Q: The target is a zinc-binding protein from Eubacteriales: MDVQKEYERIKALFDGADESQLSLIDGTLWEAARIRVELNSLHEIVKQSGLIKVHPQNPALQKELPVSKLIVKTRANYLNYISKLASLLGKNIDDEDEDLSDYE

The starting nanobody, numbered sequentially, is: EVQLVESGGGLVQAGGSLRLFCAASGFTSDSTLDAWLRQAPGKRREWVALILSNGRAYYADSVKDRFTISRDNAKNTVSLQMNSLKPEDTAIYFCARIDSDFGALWGQGTQVTVSS

Predicted starting complex, target first:
């Protein structure tokens, strides 16, 4: 899995967005793609080692291995970036002045 | 296996309403984002509506105030209520999901045809 391909796969969900919307989300698209590739690599390590059981409903039930904690953190980071993509898509270039509210 | 299956498409007259459903199965993690997109014959696919895990929804300008996306977490379904339909809404409608474990996934599509 490479970052360019994942970027294109995520971007496809936003097909038809205008150039101003795509410009707003492009950096976030790249970061989301990088995080997804990292997450996939972490899952491959766990499959080879057999060192983790992931509970999809409650991450706290995961075995306390260093890789398992990193997977949980990386998934949470991925979810944050996907949420940011959606919020930025709901704005146009004229709404850019409101981006400072995400500062919080 | 993870799967998204659309249903509810069909033929409807202009001004009418239709509700699409997307059934998700096999997922072991929470959805981050669910979306509806559409592709008219000879045109590029375009996003229509999306909904985040917290319930916040966003719409393309062409469908704003006419379409409503919603999610039923208990049934693991996402729906698109389409009101005041126009012939320009004629397309194959796809549901899509961004999932942290499986990436971006797509259904096979359902046809919506709006006659004048």
């Amino acid at each position: 899995m490479d970052v360019q391909k994942e970027y294109e796969r995520i971007k496809a969900l936003f097909d038809g967005a205008d150039e101003s919307q795509l410009s707003l989300i492009d950096g976030t698209l790249w970061e989301a793609a990088r995080i997804r590739v990292e997450l996939n690599s972490l899952h491959e390590i766990v499959k080879q080692s057999g060192l983790i059981k992931v509970h999809p409903q409650n991450p706290a039930l995961q075995k306390e291995l260093p890789v398992s904690k990193l997977i949980v953190k990386t998934r949470a980071n991925y979810l944050n970036y996907i949420s940011k993509l959606a919020s930025l898509l709901g704005k146009n270039i004229d709404d850019e002045d409101e981006d400072l509210s995400d500062y919080e | 296996e993870v799967q998204l299956v659309e249903s509810g498409g069909g033929l409807v007259q202009a001004g009418g309403s239709l509700r699409l459903f997307c059934a998700a199965s096999g997922f072991t993690s929470d959805s981050t984002l669910d979306a509806w997109l559409r592709q008219a014959p000879g045109k590029r696919r375009e996003w229509v509506a999306l909904i985040l895990s917290n319930g916040r929804a966003y719409y393309a300008d062409s469908v704003k105030d006419r379409f409503t996306i919603s999610r039923d977490n208990a049934k693991n379904t996402v729906s698109l209520q389409m009101n005041s339909l126009k012939p320009e809404d004629t397309a194959i409608y796809f549901c899509a999901r961004i999932d942290s474990d499986f990436g971006a996934l797509w259904g096979q599509g359902t046809q919506v045809t709006v006659s004048s």

A: All structures and binding effects here are predictions, not measurements, and may be mistaken.

Q: After Ser29Lys, Tyr58Ile and Ser100Asn, how well does the nanobody bind?

A: Probably far less well, and no reliable pose emerges. In the parent, Ser29 has no steady contact, CDR2's Tyr58 lies against target Ala86, Ser87 and Gly90, and CDR3's Ser100 meets target Arg36, Arg75 and Tyr78. Any of the substitutions could be responsible.

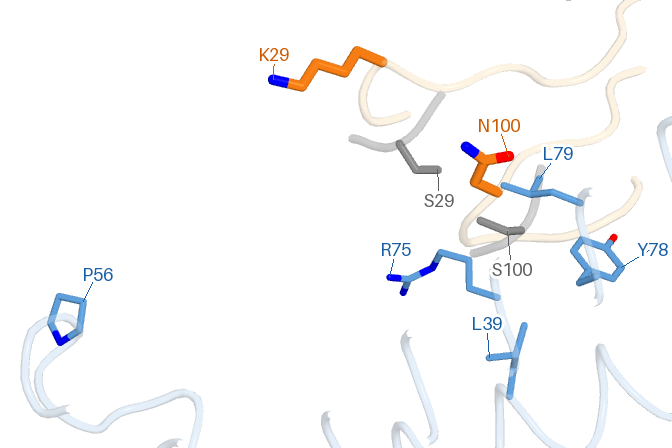
Ser100Asn and Ser29Lys (old side chains gray, new orange), with target Leu39, Arg75, Tyr78 and Leu79 in blue. Dashes in these pictures mark polar contacts in a single prediction; the text counts only contacts that most of the models share.

Q: Should I expect Ser53Val and Asp101Trp to change binding?

A: Yes, much for the better, and this becomes the parent. In CDR2, Val53 gains a contact with target Leu79. In CDR3, Trp101 trades a salt bridge with target Arg75 for packing against Arg75 and His43, keeping the backbone hydrogen bond to Arg36. The added nonpolar contact plausibly outweighs losing both that bridge and framework Trp47's contact with target Ala17.

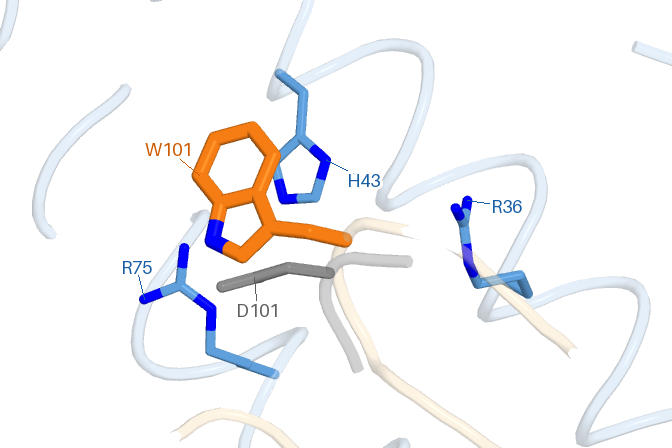
Asp101Trp with target Arg36, His43 and Arg75.

Q: What is the expected outcome of Asp30Asn and Leu33Ile in CDR1?

A: Probably much diminished binding, with the docking uncertain. The parent's Asp30 forms a salt bridge with target Arg75, which neutral asparagine cannot. Leu33 rests on target Ile82, where isoleucine's earlier branching may fit poorly.

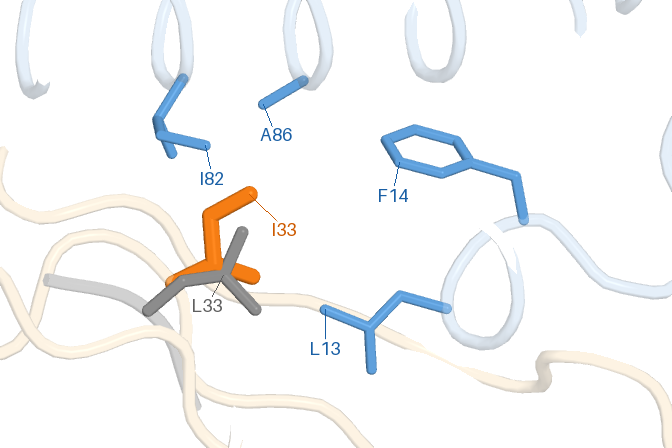
Leu33Ile with target Leu13, Phe14, Ile82 and Ala86.

Q: Does the Leu50Val, Ala104Thr variant gain or lose affinity?

A: It is predicted to lose affinity. CDR2's Leu50 covers target Phe14 and Ala86, whereas the shorter valine only grazes Ala86, perhaps leaving a gap. CDR3 position 104 shifts its contact from target Arg9 to Leu13.

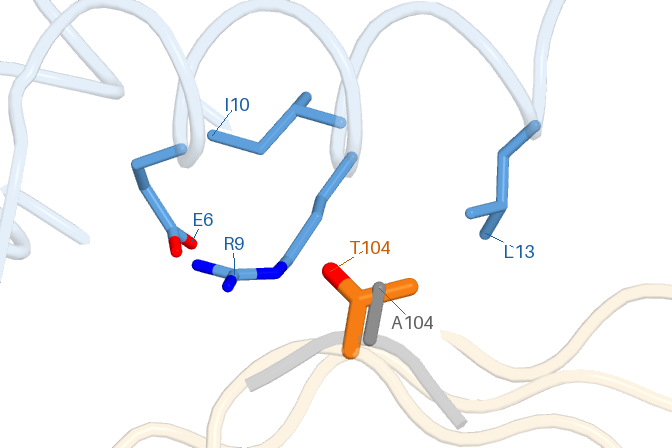
Ala104Thr with target Glu6, Arg9, Ile10 and Leu13.

Q: Explain what Leu33Phe, Ala96Trp and Ala104Trp do to binding.

A: They severely impair predicted binding, leaving no dependable pose. The original residues touch target Ile82, Leu13 and Arg9, respectively, so the large rings may crowd space that is already filled.

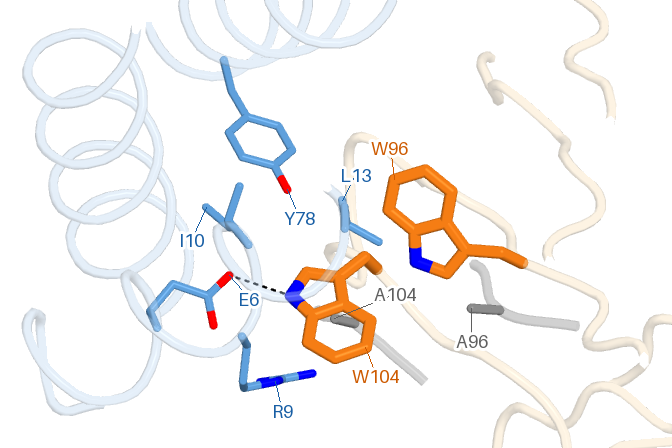
Ala104Trp and Ala96Trp with target Glu6, Arg9, Leu13 and Tyr78.

Q: How well does it bind after Ser100Val and Gly103His?

A: Probably far less well, and its placement is unclear. Ser100 sits against target Arg75 and Tyr78, while Gly103 brushes target Glu6 and Arg36. Branched valine may not fit, or CDR3 may need glycine's flexibility.

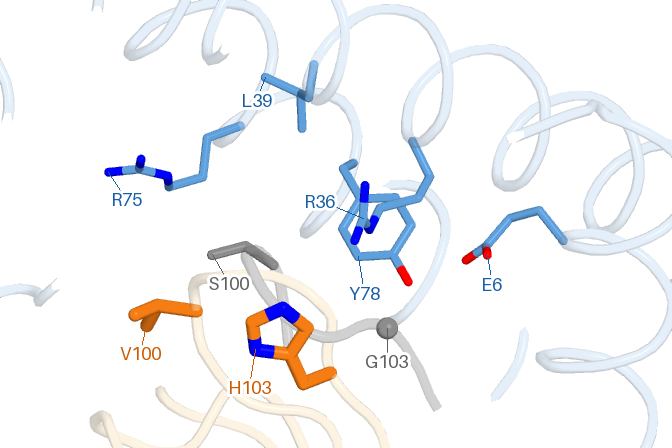
Ser100Val and Gly103His with target Glu6, Arg36, Arg75 and Tyr78.

Q: Should I expect Leu33Val and Asp99Arg to leave binding intact?

A: No, expect a large drop, with no convincing pose. Valine shortens the side chain facing target Ile82. Asp99 lightly touches target Arg36 and Tyr78, so arginine there might be repelled by Arg36.

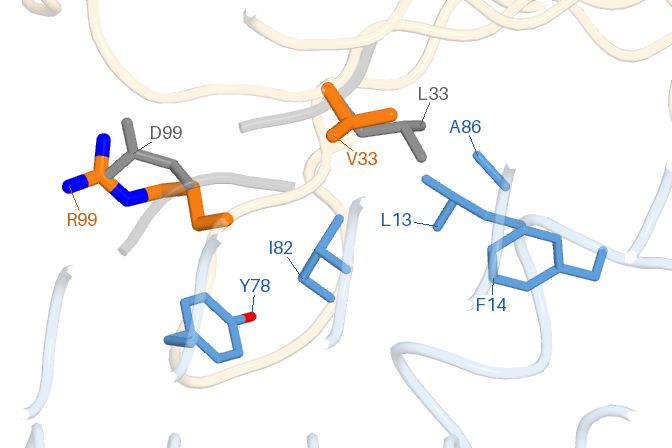
Leu33Val and Asp99Arg, overlaid on the parent's pose, with target Leu13, Tyr78 and Ile82.

Q: What outcome is expected from Thr32Tyr and Leu52Ile?

A: Probably improved binding, and both carry forward. CDR1's Thr32 touches target Leu79 and Ile82; tyrosine instead lies against Tyr78 and Leu79 and hydrogen-bonds to Arg75's backbone. Ile52 keeps target Ser83 but loses Ala86, and binder Ser100 leaves Tyr78. The ring's fit along this helix is a plausible, unisolated cause.

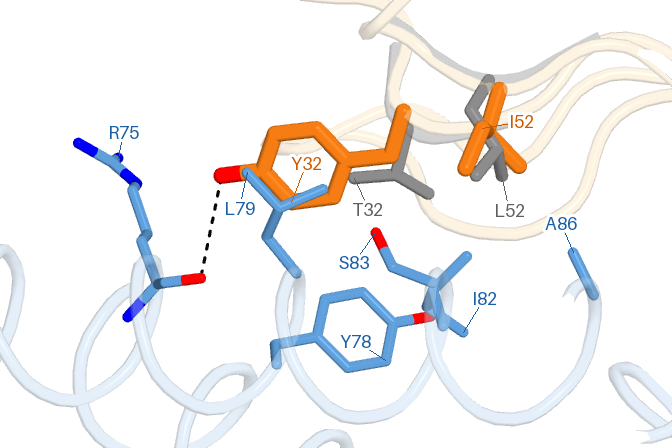
Thr32Tyr and Leu52Ile with target Arg75, Tyr78, Leu79 and Ser83.

Q: With Tyr32Phe, Asp99Ala and Trp101Ile, is affinity gained or lost?

A: Much is predicted to be lost, and no pose is trustworthy. The substitutions remove Tyr32's hydroxyl, the negative charge near target Arg36, and the ring spanning target His43, Lys47 and Arg75. Each could matter.

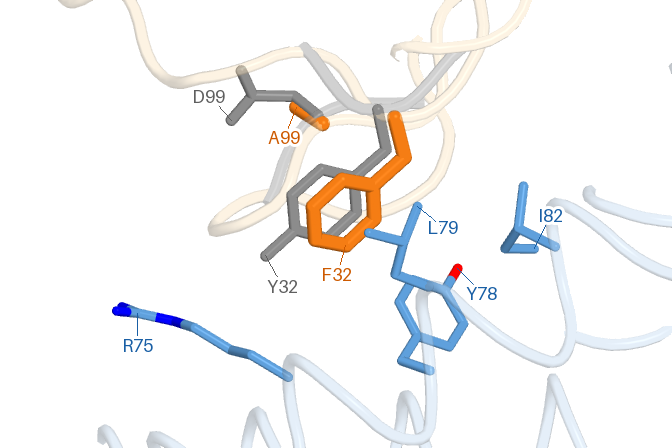
Tyr32Phe and Asp99Ala with target Arg75, Tyr78, Leu79 and Ile82.

Q: What do Leu50Phe and Arg97Glu do to binding?

A: They impair it in the prediction. Phe50 meets target Phe14 and Ala86 as leucine does, and CDR3 position 97 still only skims target Leu13. The contacts do not explain the decline.

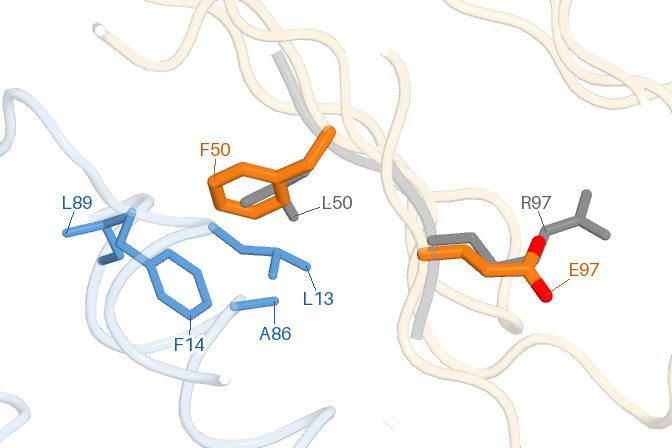
Leu50Phe and Arg97Glu with target Leu13, Phe14, Ala86 and Leu89.

Q: After Tyr32Asp and Ala96Thr, how well does it bind?

A: Probably far less well, without a credible docking arrangement. Aspartate puts a charge where a ring meets target Tyr78 and Leu79, and threonine adds bulk and polarity against target Leu13. Neither seems suited to these largely nonpolar surfaces.

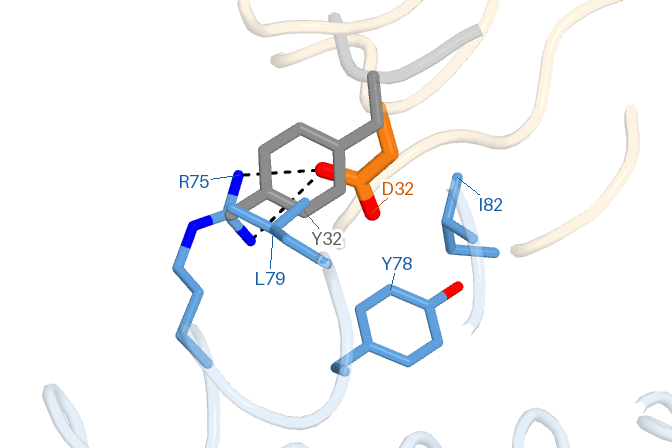
Tyr32Asp with target Arg75, Tyr78, Leu79 and Ile82.

Q: Should I expect Tyr58Trp and Trp101Thr to alter binding?

A: Yes, for the worse. Trp58 keeps tyrosine's contacts with target Ala86, Ser87 and Gly90. Thr101 retains the backbone hydrogen bond to target Arg36 but loses His43, Lys47 and Arg75, suggesting that the large side chain at 101 matters.

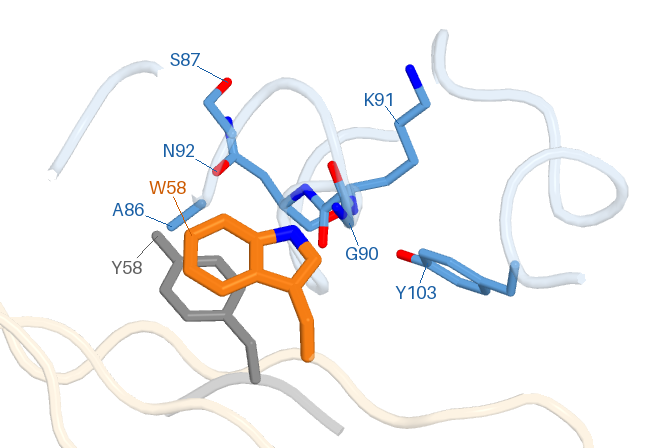
Tyr58Trp with target Ala86, Ser87, Gly90 and Lys91.

Q: What is the expected outcome of Tyr32Phe, Leu33Val and Phe102Leu?

A: Probably greatly diminished binding. Phe32 stays against target Tyr78 and Leu79 but cannot hydrogen-bond to Arg75, and Val33 still reaches target Ile82. Leu102 gains a backbone hydrogen bond to target Arg36 as Ser100 loses its own. Trp101 picks up target Ile71, while Leu50 loses Phe14, suggesting a less favorable seating.

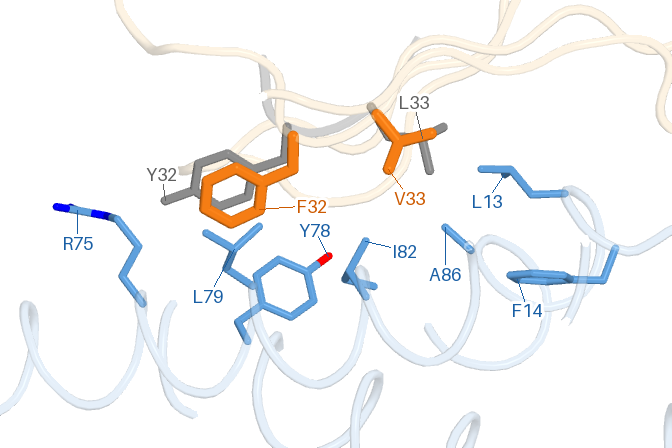
Tyr32Phe and Leu33Val with target Phe14, Arg75, Tyr78, Leu79 and Ile82.

Q: Does the Leu33Tyr, Tyr58Phe variant gain or lose affinity?

A: It loses heavily in the prediction. Tyr33 reaches beyond target Ile82 to Leu13, Phe14 and Ala86, hydrogen-bonding to Leu13's backbone. However, binder Leu50, Ile52 and Ala96 lose target Phe14, Ser83 and Leu13, respectively. Phe58 slides toward target Lys91, which binder Arg56 also approaches despite their like charges. The bulkier residue at 33 may gain contacts at its neighbors' expense.

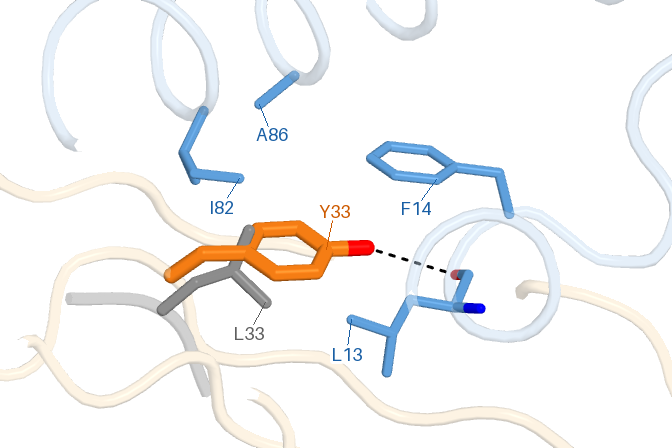
Leu33Tyr with target Leu13, Phe14, Ile82 and Ala86.

Q: Explain what Asn54Asp, Ser100Ala and Ala104Glu do to binding.

A: They enhance predicted binding, giving a new parent. Glu104 turns simple packing against target Arg9 into a salt bridge and adds Leu13, though it nears the negative Glu6. Ala100 keeps the backbone hydrogen bond to target Arg36, position 54 remains without steady contact, and Tyr32's hydrogen bond disappears. The salt bridge is the likeliest contributor, but is not tested alone.

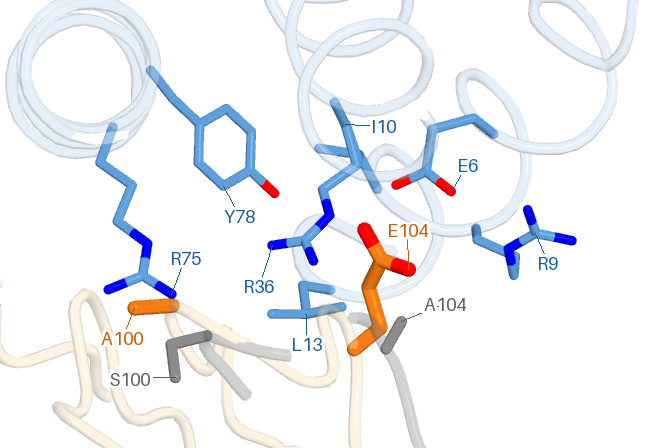
Ala104Glu and Ser100Ala with target Glu6, Arg9, Leu13 and Arg36.

Q: How well does it bind after Asp99Tyr and Phe102Ser?

A: Probably far less well. The parent's Asp99 has a backbone hydrogen bond with target Arg36, whereas Tyr99 merely brushes target Tyr78. Position 102 touches Arg36 lightly either way. Losing that bond and the negative charge may loosen CDR3.

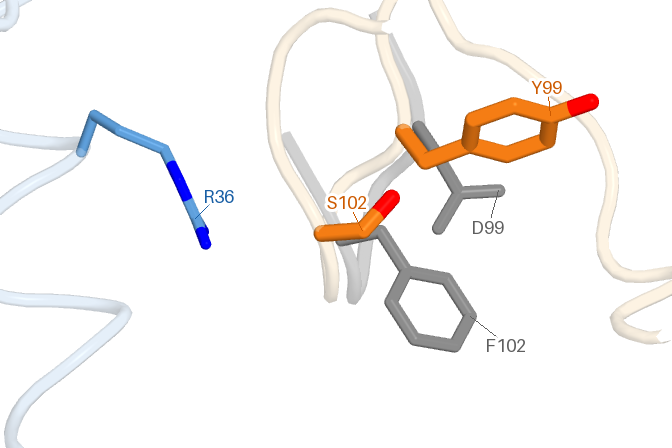
Asp99Tyr and Phe102Ser with target Arg36.

Q: Which design is best overall?

A: The one carrying Thr32Tyr, Leu52Ile, Ser53Val, Asn54Asp, Ser100Ala, Asp101Trp and Ala104Glu. It is predicted to bind far better than the start, with a confidently modelled interface: EVQLVESGGGLVQAGGSLRLFCAASGFTSDSYLDAWLRQAPGKRREWVALIIVDGRAYYADSVKDRFTISRDNAKNTVSLQMNSLKPEDTAIYFCARIDAWFGELWGQGTQVTVSS

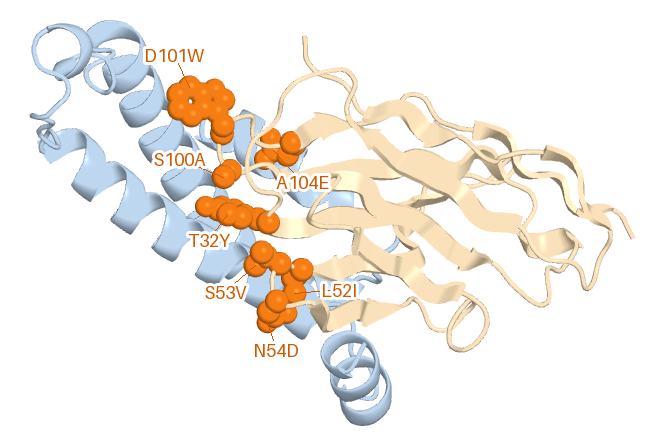
The final complex, target pale blue and binder pale orange, with side chains changed from the start as orange spheres.

Q: What does this target want from a binder?

A: The predictions favor close nonpolar packing on its helices. Binder Leu37, Ala96, Ile98 and Trp106 gather around target Leu13; Trp47 and Leu50 cover Phe14; and Leu33 and Ile98 meet Ile82. Around this core, they favor Tyr32 and Val53 against target Leu79, Tyr58 over Ala86 and Ser87, and a large ring at 101 against His43 and Lys47.

The favored polar anchors are binder Arg45 with target Asp15, Glu104 with target Arg9, and backbone hydrogen bonds linking positions 99 to 101 with target Arg36.

They discourage resizing or reshaping Leu33 and Leu50, enlarging Ala96, going beyond serine or alanine at 100, and replacing Asp99, Tyr32, Tyr58 or Trp101. Because every step combines substitutions, each single-position preference remains an inference.